A nanobody against UPF0235 protein A3840_02065

The starting design is a 112-residue nanobody that lays its CDR2 alongside a strand of the target, UPF0235 protein A3840_02065 from Alphaproteobacteria.

Target sequence: MQASGLILHVRVTPNAGRDAIMGVESRDDGTSVLRVRVAAVPDKGKANAALMALLARALDVPKSSLSLVSGETGRIKALAVKGDADLLAARARALA

Starting nanobody: EVQLVESGGGLVQAGGSLRLSCVASGITISNRIFAWYRQPPGNERDWVATIFLAITMYADSVKGRFTVSRDNAKNTLYLQMNSLEPEDTATYYCWDETNKIWGQGTLVTVSS

Co-folded model of the target and the binder:
């Protein structure tokens, strides 16, 4: 496999009691997302910043390795994660 | 019996778009690892994209242009191909990683 990263699909619940990764869920439309809770309010990018910081820590990558591909204003987001794709996929699978 | 059947291939001009489908029978596609591969004429099969759980992965040559997805209700995998280039000309196959089963392939020809 000749990939230099992966796309992680998440559903974010902002304004939660704490930051937490809650596992993978299948949605009604047949897609799967990683459920993520962030304490930050859903205001002016605060939830997005908290999400990216949490995921960077969980995947053991620099925050600069993550970028938002879609879902800037919605709860369903896609994030590009740069790095060794096999290693990152294994780390992301462990969060399920 | 597990079968994967690709469709949607054809002739398209450079810069154009196509959506390929892979209909699975004999298995459900949810929570399984599936991939798209392509075989250019006279060459080996090359990995294109993978989907499993909340993760999608792409070969560098197609990143940003191709999107893999699935519709569990239709038991169908998709490959949306945008900004097609002549180098994308190949027979495209879907691959079930769990059962080690290939589909029959669908030919995509991109003309300049």
């Amino acid at each position: 496999m000749q990939a230099s990263g992966l796309i992680l699909h998440v559903r974010v619940t902002p304004n939660a009691g704490r930051d937490a990764i809650m596992g993978v869920e299948s949605r009604d439309d047949g897609t799967s997302v990683l459920r993520v809770r962030v304490a930050a309010v859903p205001d002016k990018g605060k939830a997005n910043a908290a999400l990216m910081a949490l995921l960077a820590r969980a995947l053991d990558v620099p925050k600069s390795s993550l970028s938002l591909v879609s879902g800037e204003t919605g709860r369903i987001k896609a994030l590009a994660v740069k790095g060794d794709a096999d290693l990152l996929a294994a780390r992301a699978r462990a969060l399920a | 019996e597990v079968q994967l059947v690709e469709s949607g291939g054809g002739l398209v001009q450079a810069g154009g778009s196509l959506r390929l489908s892979c209909v699975a029978s004999g298995i459900t596609i949810s929570n399984r690892i599936f991939a798209w591969y392509r075989q250019p004429p006279g060459n080996e099969r090359d990995w294109v994209a993978t989907i499993f759980l909340a993760i999608t992965m792409y070969a560098d040559s197609v990143k940003g242009r191709f999107t893999v997805s699935r519709d569990n209700a239709k038991n169908t995998l998709y490959l949306q191909m945008n900004s097609l280039e002549p180098e994308d000309t190949a027979t495209y196959y879907c691959w079930d990683e769990t059962n080690k089963i290939w589909g029959q392939g669908t030919l995509v020809t991109v003309s300049s």

With each chain numbered sequentially, binder Ala54 and Thr56 form backbone hydrogen bonds with target His9 and Ile7. Binder Phe52 rests on Arg93 in a target helix, Leu53 meets target Val24, and Ile55 touches target Leu6 and Ala92. All structures and outcomes here come from computation rather than measurement. Each trial edits the parent sequence, meaning the best design so far.

How does A54M affect the bound state? It is predicted to stabilise it, and the edit is kept. Alanine touches target Val33 and Leu34, while methionine also reaches Leu8, Val24 and Ala92 and preserves the backbone bond to His9. The longer, flexible side chain probably fills a hydrophobic pocket between the target's strands and helix.

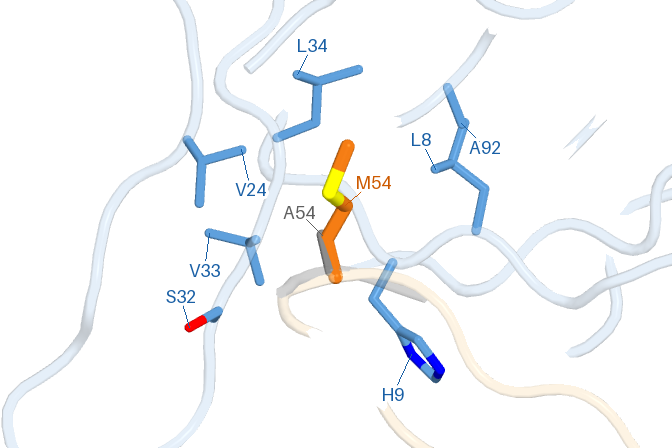
A54M, with the old side chain gray, the new one orange, and target residues including Leu8, Val24 and Ala92 blue. Dashes in these pictures mark polar contacts in a single prediction; a bond that most other predictions lack is treated as absent in the text.

Would swapping the parent sequence for the M54V variant improve the design? No, a setback is predicted, so methionine stays. Valine retains most of the pocket contacts and adds target Ser32, but loses Ala92. Though hydrophobic, it seems too short to reach the helix.

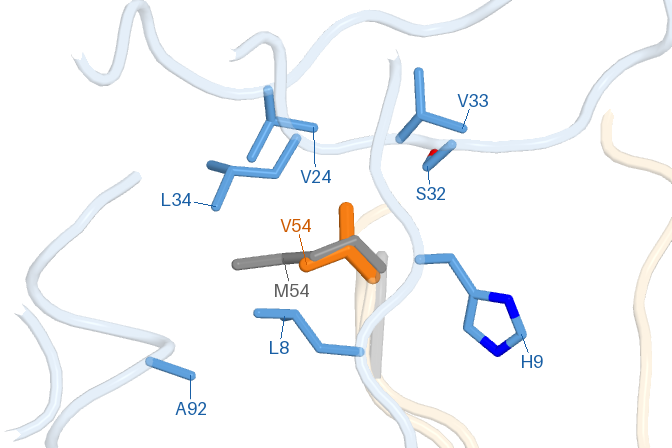
M54V among target Leu8, Ser32, Leu34 and Ala92.

Does F52E/L53F make the nanobody bind better? No, predicted binding stays about the same, and neither edit is kept. Glu52 still lies against target Arg93 and adds a salt bridge to it. Leu53 only grazes target Ser32 in this parent, and phenylalanine merely brushes Ser32 and Val24. The new charge pairing brings no net gain in this combination.

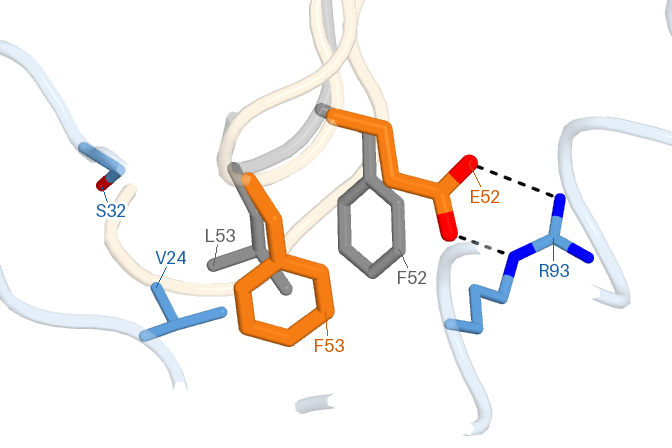
F52E/L53F beside target Val24, Ser32 and Arg93.

What is the expected effect of T56E on binding? Essentially none, so threonine remains. Glutamate preserves the backbone bond to target Ile7 and the hydrogen bond to His9, and also leans against that histidine. Despite extra contacts elsewhere, the two polar side chains appear to do much the same job.

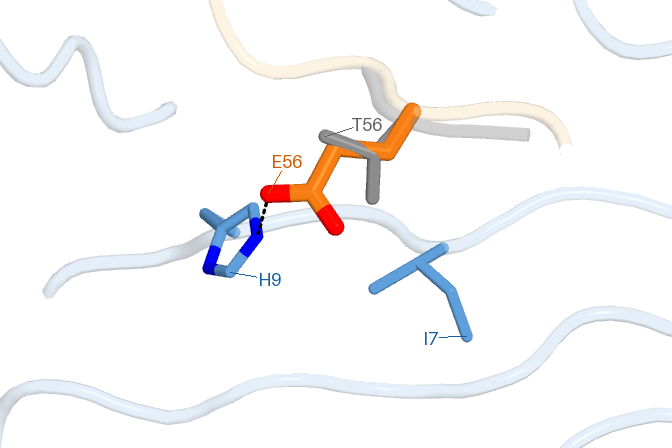
T56E beside target Ile7 and His9.

Where does S30N/I33G stand relative to the parent sequence? It is ahead in predicted binding, and both edits carry forward. Neither CDR1 position holds a steady contact with the target before or after, although binder Ile55 now touches target Arg93. The effect may come through loop shape, but the contacts do not explain it or single out either edit.

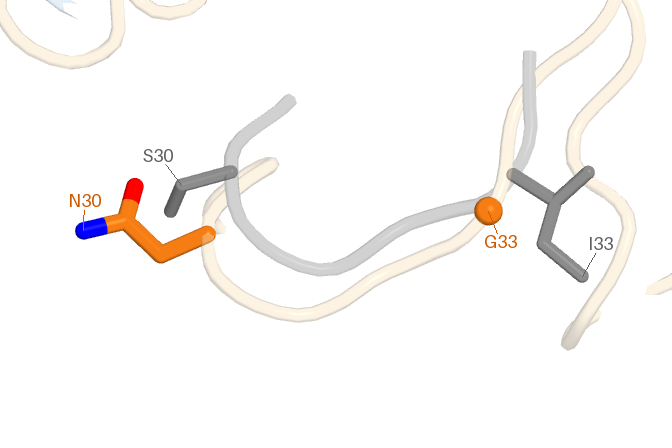
S30N/I33G, with no target residue near enough to draw.

What does L53F/T56V do to the bound state? It greatly destabilises the modelled complex and is dropped. Phe53 touches target Val24 as leucine does. Val56 keeps the backbone bond to target Ile7 but, lacking threonine's hydroxyl, loses the hydrogen bond to His9, along with the packing there. That loss is a plausible cause, since the tolerated glutamate keeps the bond, but neither edit is isolated.

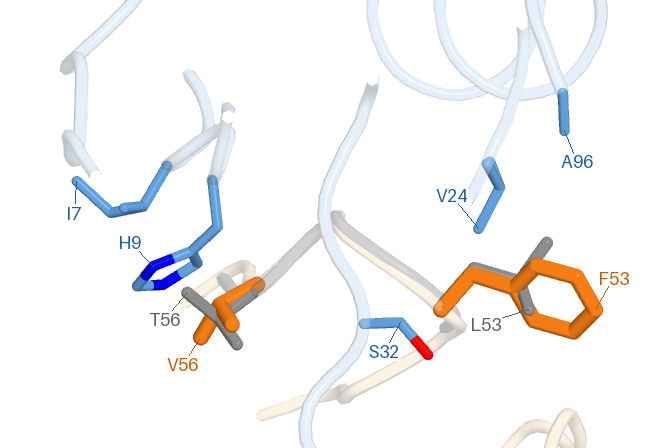
L53F/T56V near target Ile7, His9 and Val24.

Would the M54N variant be an improvement on the parent sequence? No, it is a large predicted setback and is discarded. Methionine sits among target Leu8, Val24, Val33 and Leu34, whereas the variant cannot be placed reliably on the target. Burying a polar amide among those hydrophobic groups is probably costly.

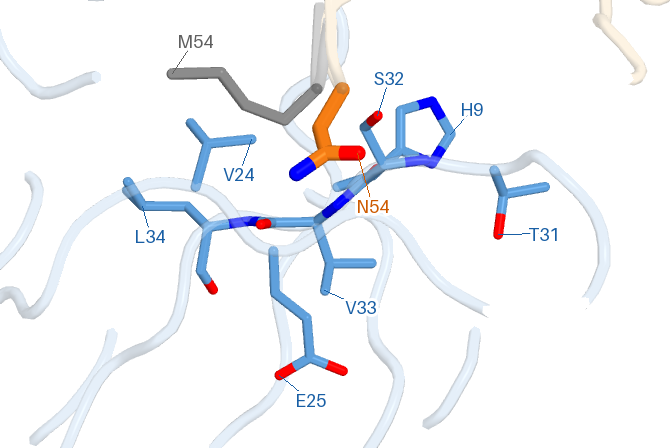
M54N laid onto the parent's pose, near target Val24, Val33 and Leu34.

Does F52Y strengthen binding? No, computed binding is about the same, and the parent sequence stands. Both rings rest on target Arg93, and the added hydroxyl shows no new hydrogen bond to the target.

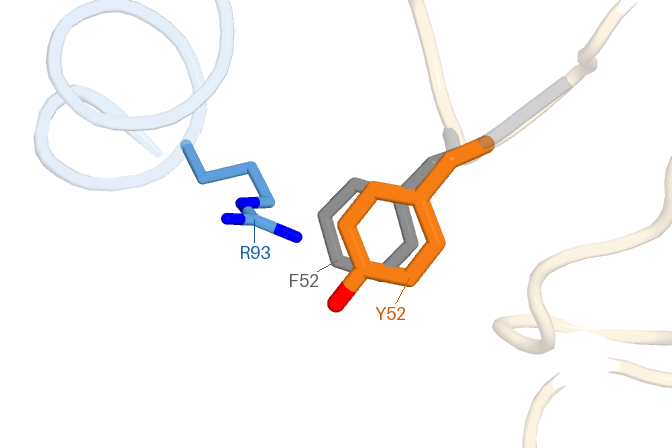
F52Y beside target Arg93.

What effect on binding should we expect from F52V? It is expected to enhance binding, and it joins the parent sequence. Valine maintains the contact with target Arg93, while binder Leu53 gains target Arg93 and Ala96, and binder Asn31 gains a hydrogen bond to target Ser32. A compact side chain at 52 may let its neighbour settle against the end of the helix.

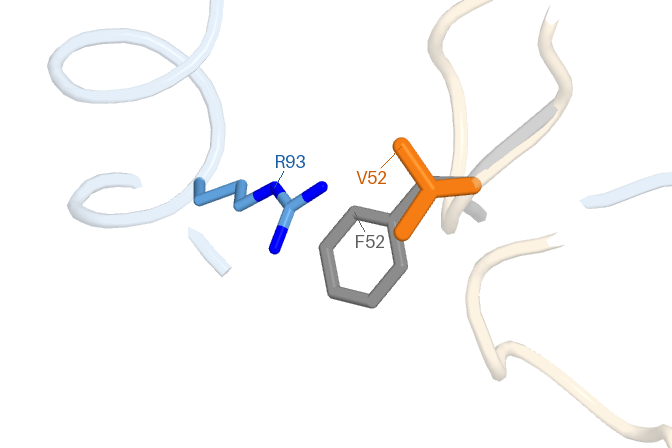
F52V beside target Arg93.

Where does L53V/I55R place against the parent sequence? It falls far behind in predicted binding and is set aside. In the parent, Leu53 covers target Val24, Arg93 and Ala96, and Ile55 meets target Leu6 and Ala92. The variant has no dependable bound structure. Arginine may be unwelcome on a hydrophobic patch near target Arg93, though shortening residue 53 could also contribute.

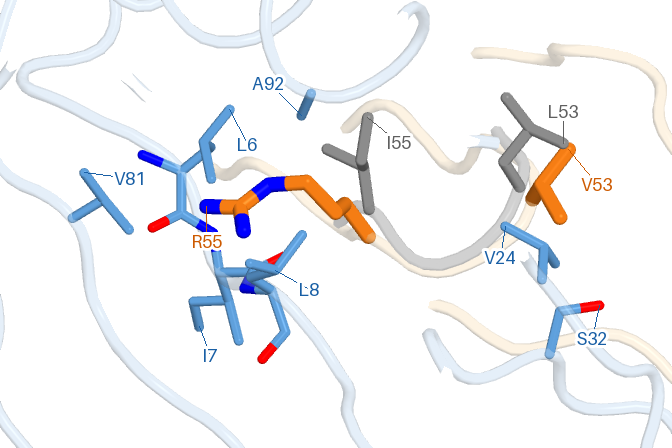
L53V/I55R laid onto the parent's pose, near target Leu6, Val24 and Ala92.

How would you characterise the impact of A59S on the bound state? Its predicted stability is essentially unaltered, so alanine stays. This CDR2 alanine has no lasting target contact, and serine only skims target Gln2, suggesting a position at the fringe of the interface.

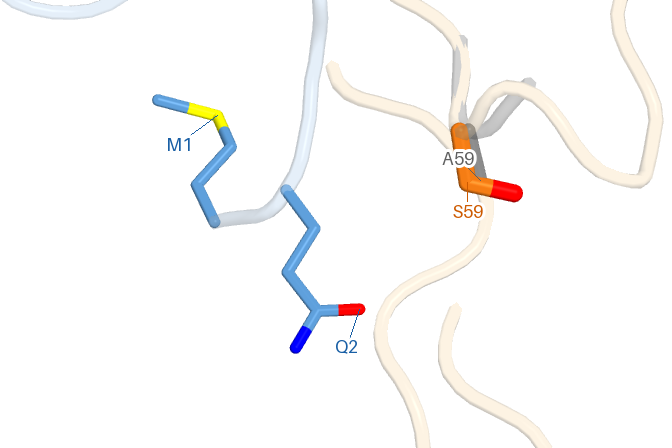
A59S near target Met1 and Gln2.

Would adopting L53V alone improve the design? No, the prediction is a setback, and leucine is retained. Valine holds on to target Val24 but loses Arg93 and Ala96, apparently for lack of reach. The parent's salt bridge from binder Glu97 to target Arg93 also disappears, as do hydrogen bonds from binder Asn31 and Asp60 to target Ser32 and Ser4.

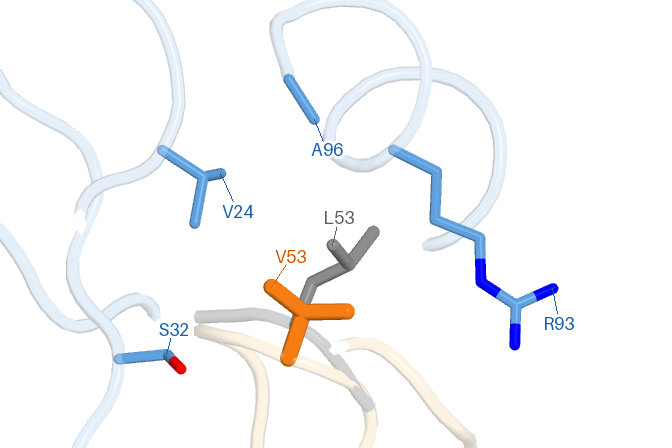
L53V among target Val24, Ser32, Arg93 and Ala96.

Does the nanobody bind better with I55V/M57L? No, it is predicted to bind far worse, and the pair is rejected. Both positions still touch target Leu6, but Val55 loses target Ala92, and Leu57 trades target Ala89 for Ala85. Binder Glu97 again loses its salt bridge. Together the edits seem to loosen the hold on the helix.

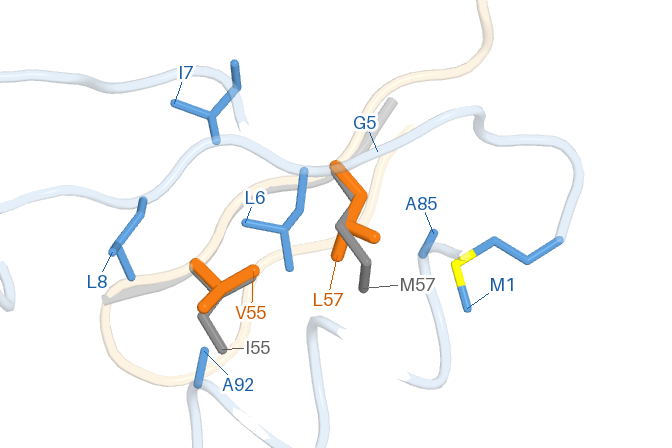
I55V/M57L near target Leu6, Ala85 and Ala92.

How is I55L/T56E expected to affect binding? It is expected to diminish it, so neither edit is kept. Leu55 adds target Leu8 and Ala89 to isoleucine's contacts, and Glu56 preserves threonine's hydrogen bonds, but binder Tyr58 leaves target Ile7. Since T56E alone is neutral in an earlier parent, leucine's different branching is the likelier cause, though unproven.

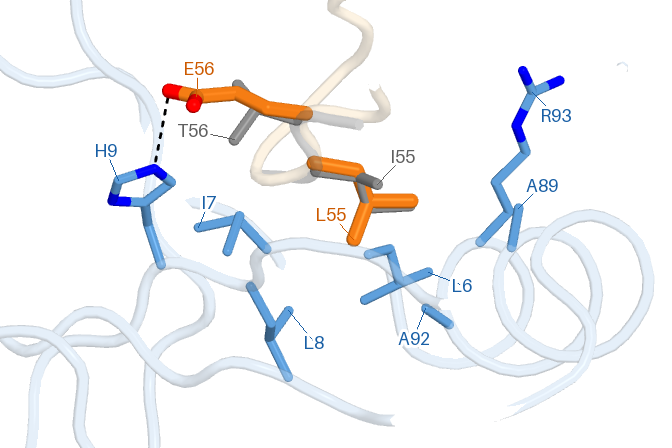
I55L/T56E among target Ile7, Leu8, His9 and Ala89.

Where does I55V alone stand relative to the parent sequence? It is behind in predicted binding, and isoleucine stays. Removing one carbon preserves contact with target Leu6 but costs Ala92 and the salt bridge to Arg93, so reaching the helix appears to matter. The drop is smaller than with I55V/M57L, suggesting that M57L adds harm in that pair.

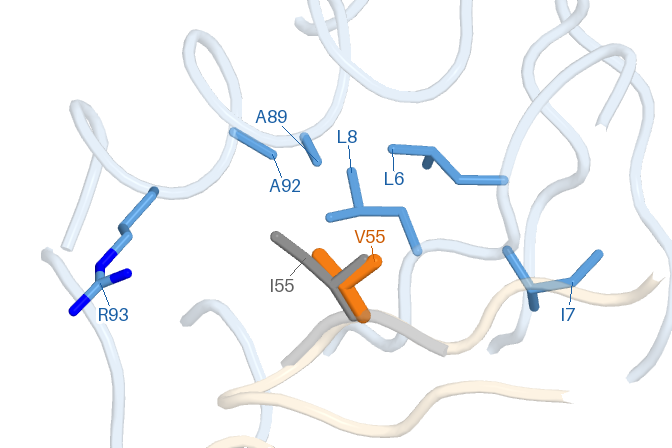
I55V near target Leu6, Ala92 and Arg93.

What happens to the bound state with M54A? It is destabilised in the prediction, so methionine remains. Alanine keeps the backbone bond to target His9 and contact with Val33 and Leu34, but gives up Leu8, Val24 and Ala92. This mirrors the first trial and supports the value of filling the pocket.

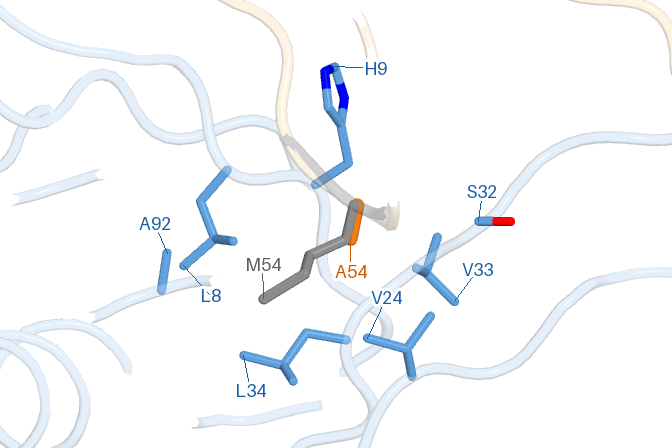
M54A among target Leu8, Val24, Leu34 and Ala92.

Would switching to I55Y/M57N improve on the parent sequence? No, it is a large computed setback and is not adopted. Tyr55 adds target Leu8 and Ala89 and a hydrogen bond to Arg93. Asn57 exchanges methionine's packing against target Leu6 and Ala89 for a hydrogen bond to the Gly5 backbone, while binder Asp60 and Lys63 both release target Ser4. Either tyrosine's bulk or the lost hydrophobic packing could be responsible.

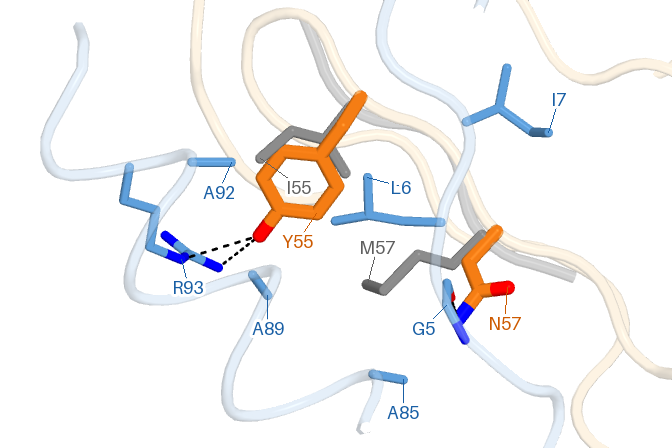
I55Y/M57N near target Gly5, Leu6, Ala89 and Arg93.

Does N31Y make binding tighter? No, modelled binding is worse, and asparagine stays. Tyrosine replaces the hydrogen bond to target Ser32 with one to the Ser26 backbone, and spreads over target Val24, Glu25, Ser26 and Ser32. The small polar residue may suit this spot better, but the contacts alone do not explain the result.

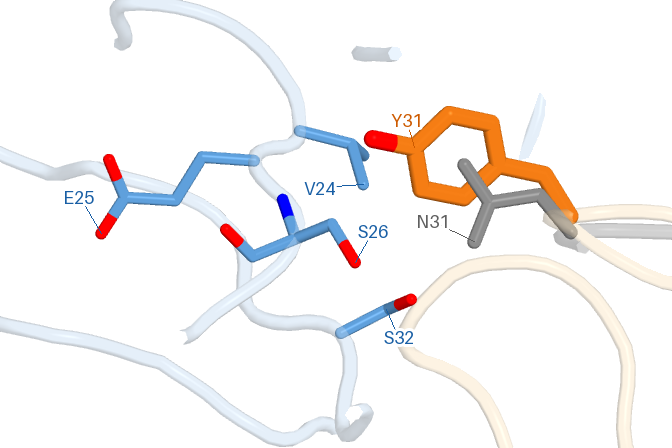
N31Y beside target Val24, Glu25, Ser26 and Ser32.

The best design overall carries S30N/I33G/F52V/A54M. It is predicted to bind far better than the start, and its interface is modelled with confidence.

Final nanobody: EVQLVESGGGLVQAGGSLRLSCVASGITINNRGFAWYRQPPGNERDWVATIVLMITMYADSVKGRFTVSRDNAKNTLYLQMNSLEPEDTATYYCWDETNKIWGQGTLVTVSS

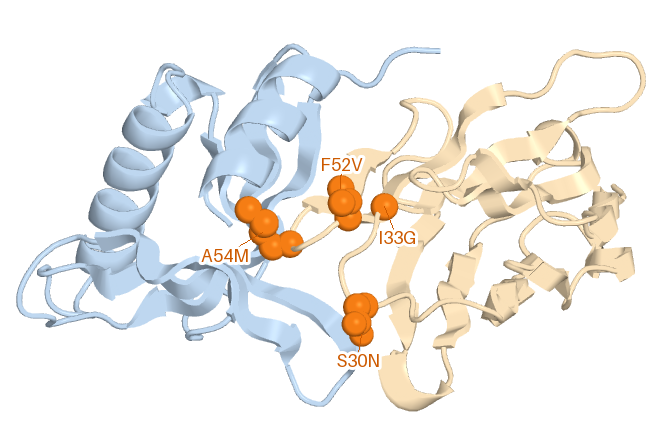
The final complex, with the target pale blue, the binder pale orange and the side chains changed from the start as orange spheres.

Against this target, the predictions favor a CDR2 that pairs its backbone with target Ile7 and His9 and fits hydrophobic side chains between the strands and helix. On the binder, that means long, flexible Met54 in the pocket, Leu53 and Ile55 reaching toward the helix, Met57 over target Leu6 and Ala89, and compact Val52 beside target Arg93. Position 56 appears to need a hydrogen-bonding partner for target His9.

Around this core, binder Trp47 and Tyr58 rest on target Ala3 and Ile7, Asn31 bonds to target Ser32, Asp60 and Lys63 bond to target Ser4, and CDR3's Glu97 pairs with target Arg93. Binder Asn30 and Gly33 are favored as a pair. The predictions argue against shortening residues 53, 54 or 55, putting a polar amide at 54, or placing a bulky ring at 31. On the weaker evidence of paired edits, they also discourage charge or bulk at 55, a nonpolar residue at 56, and replacing Met57.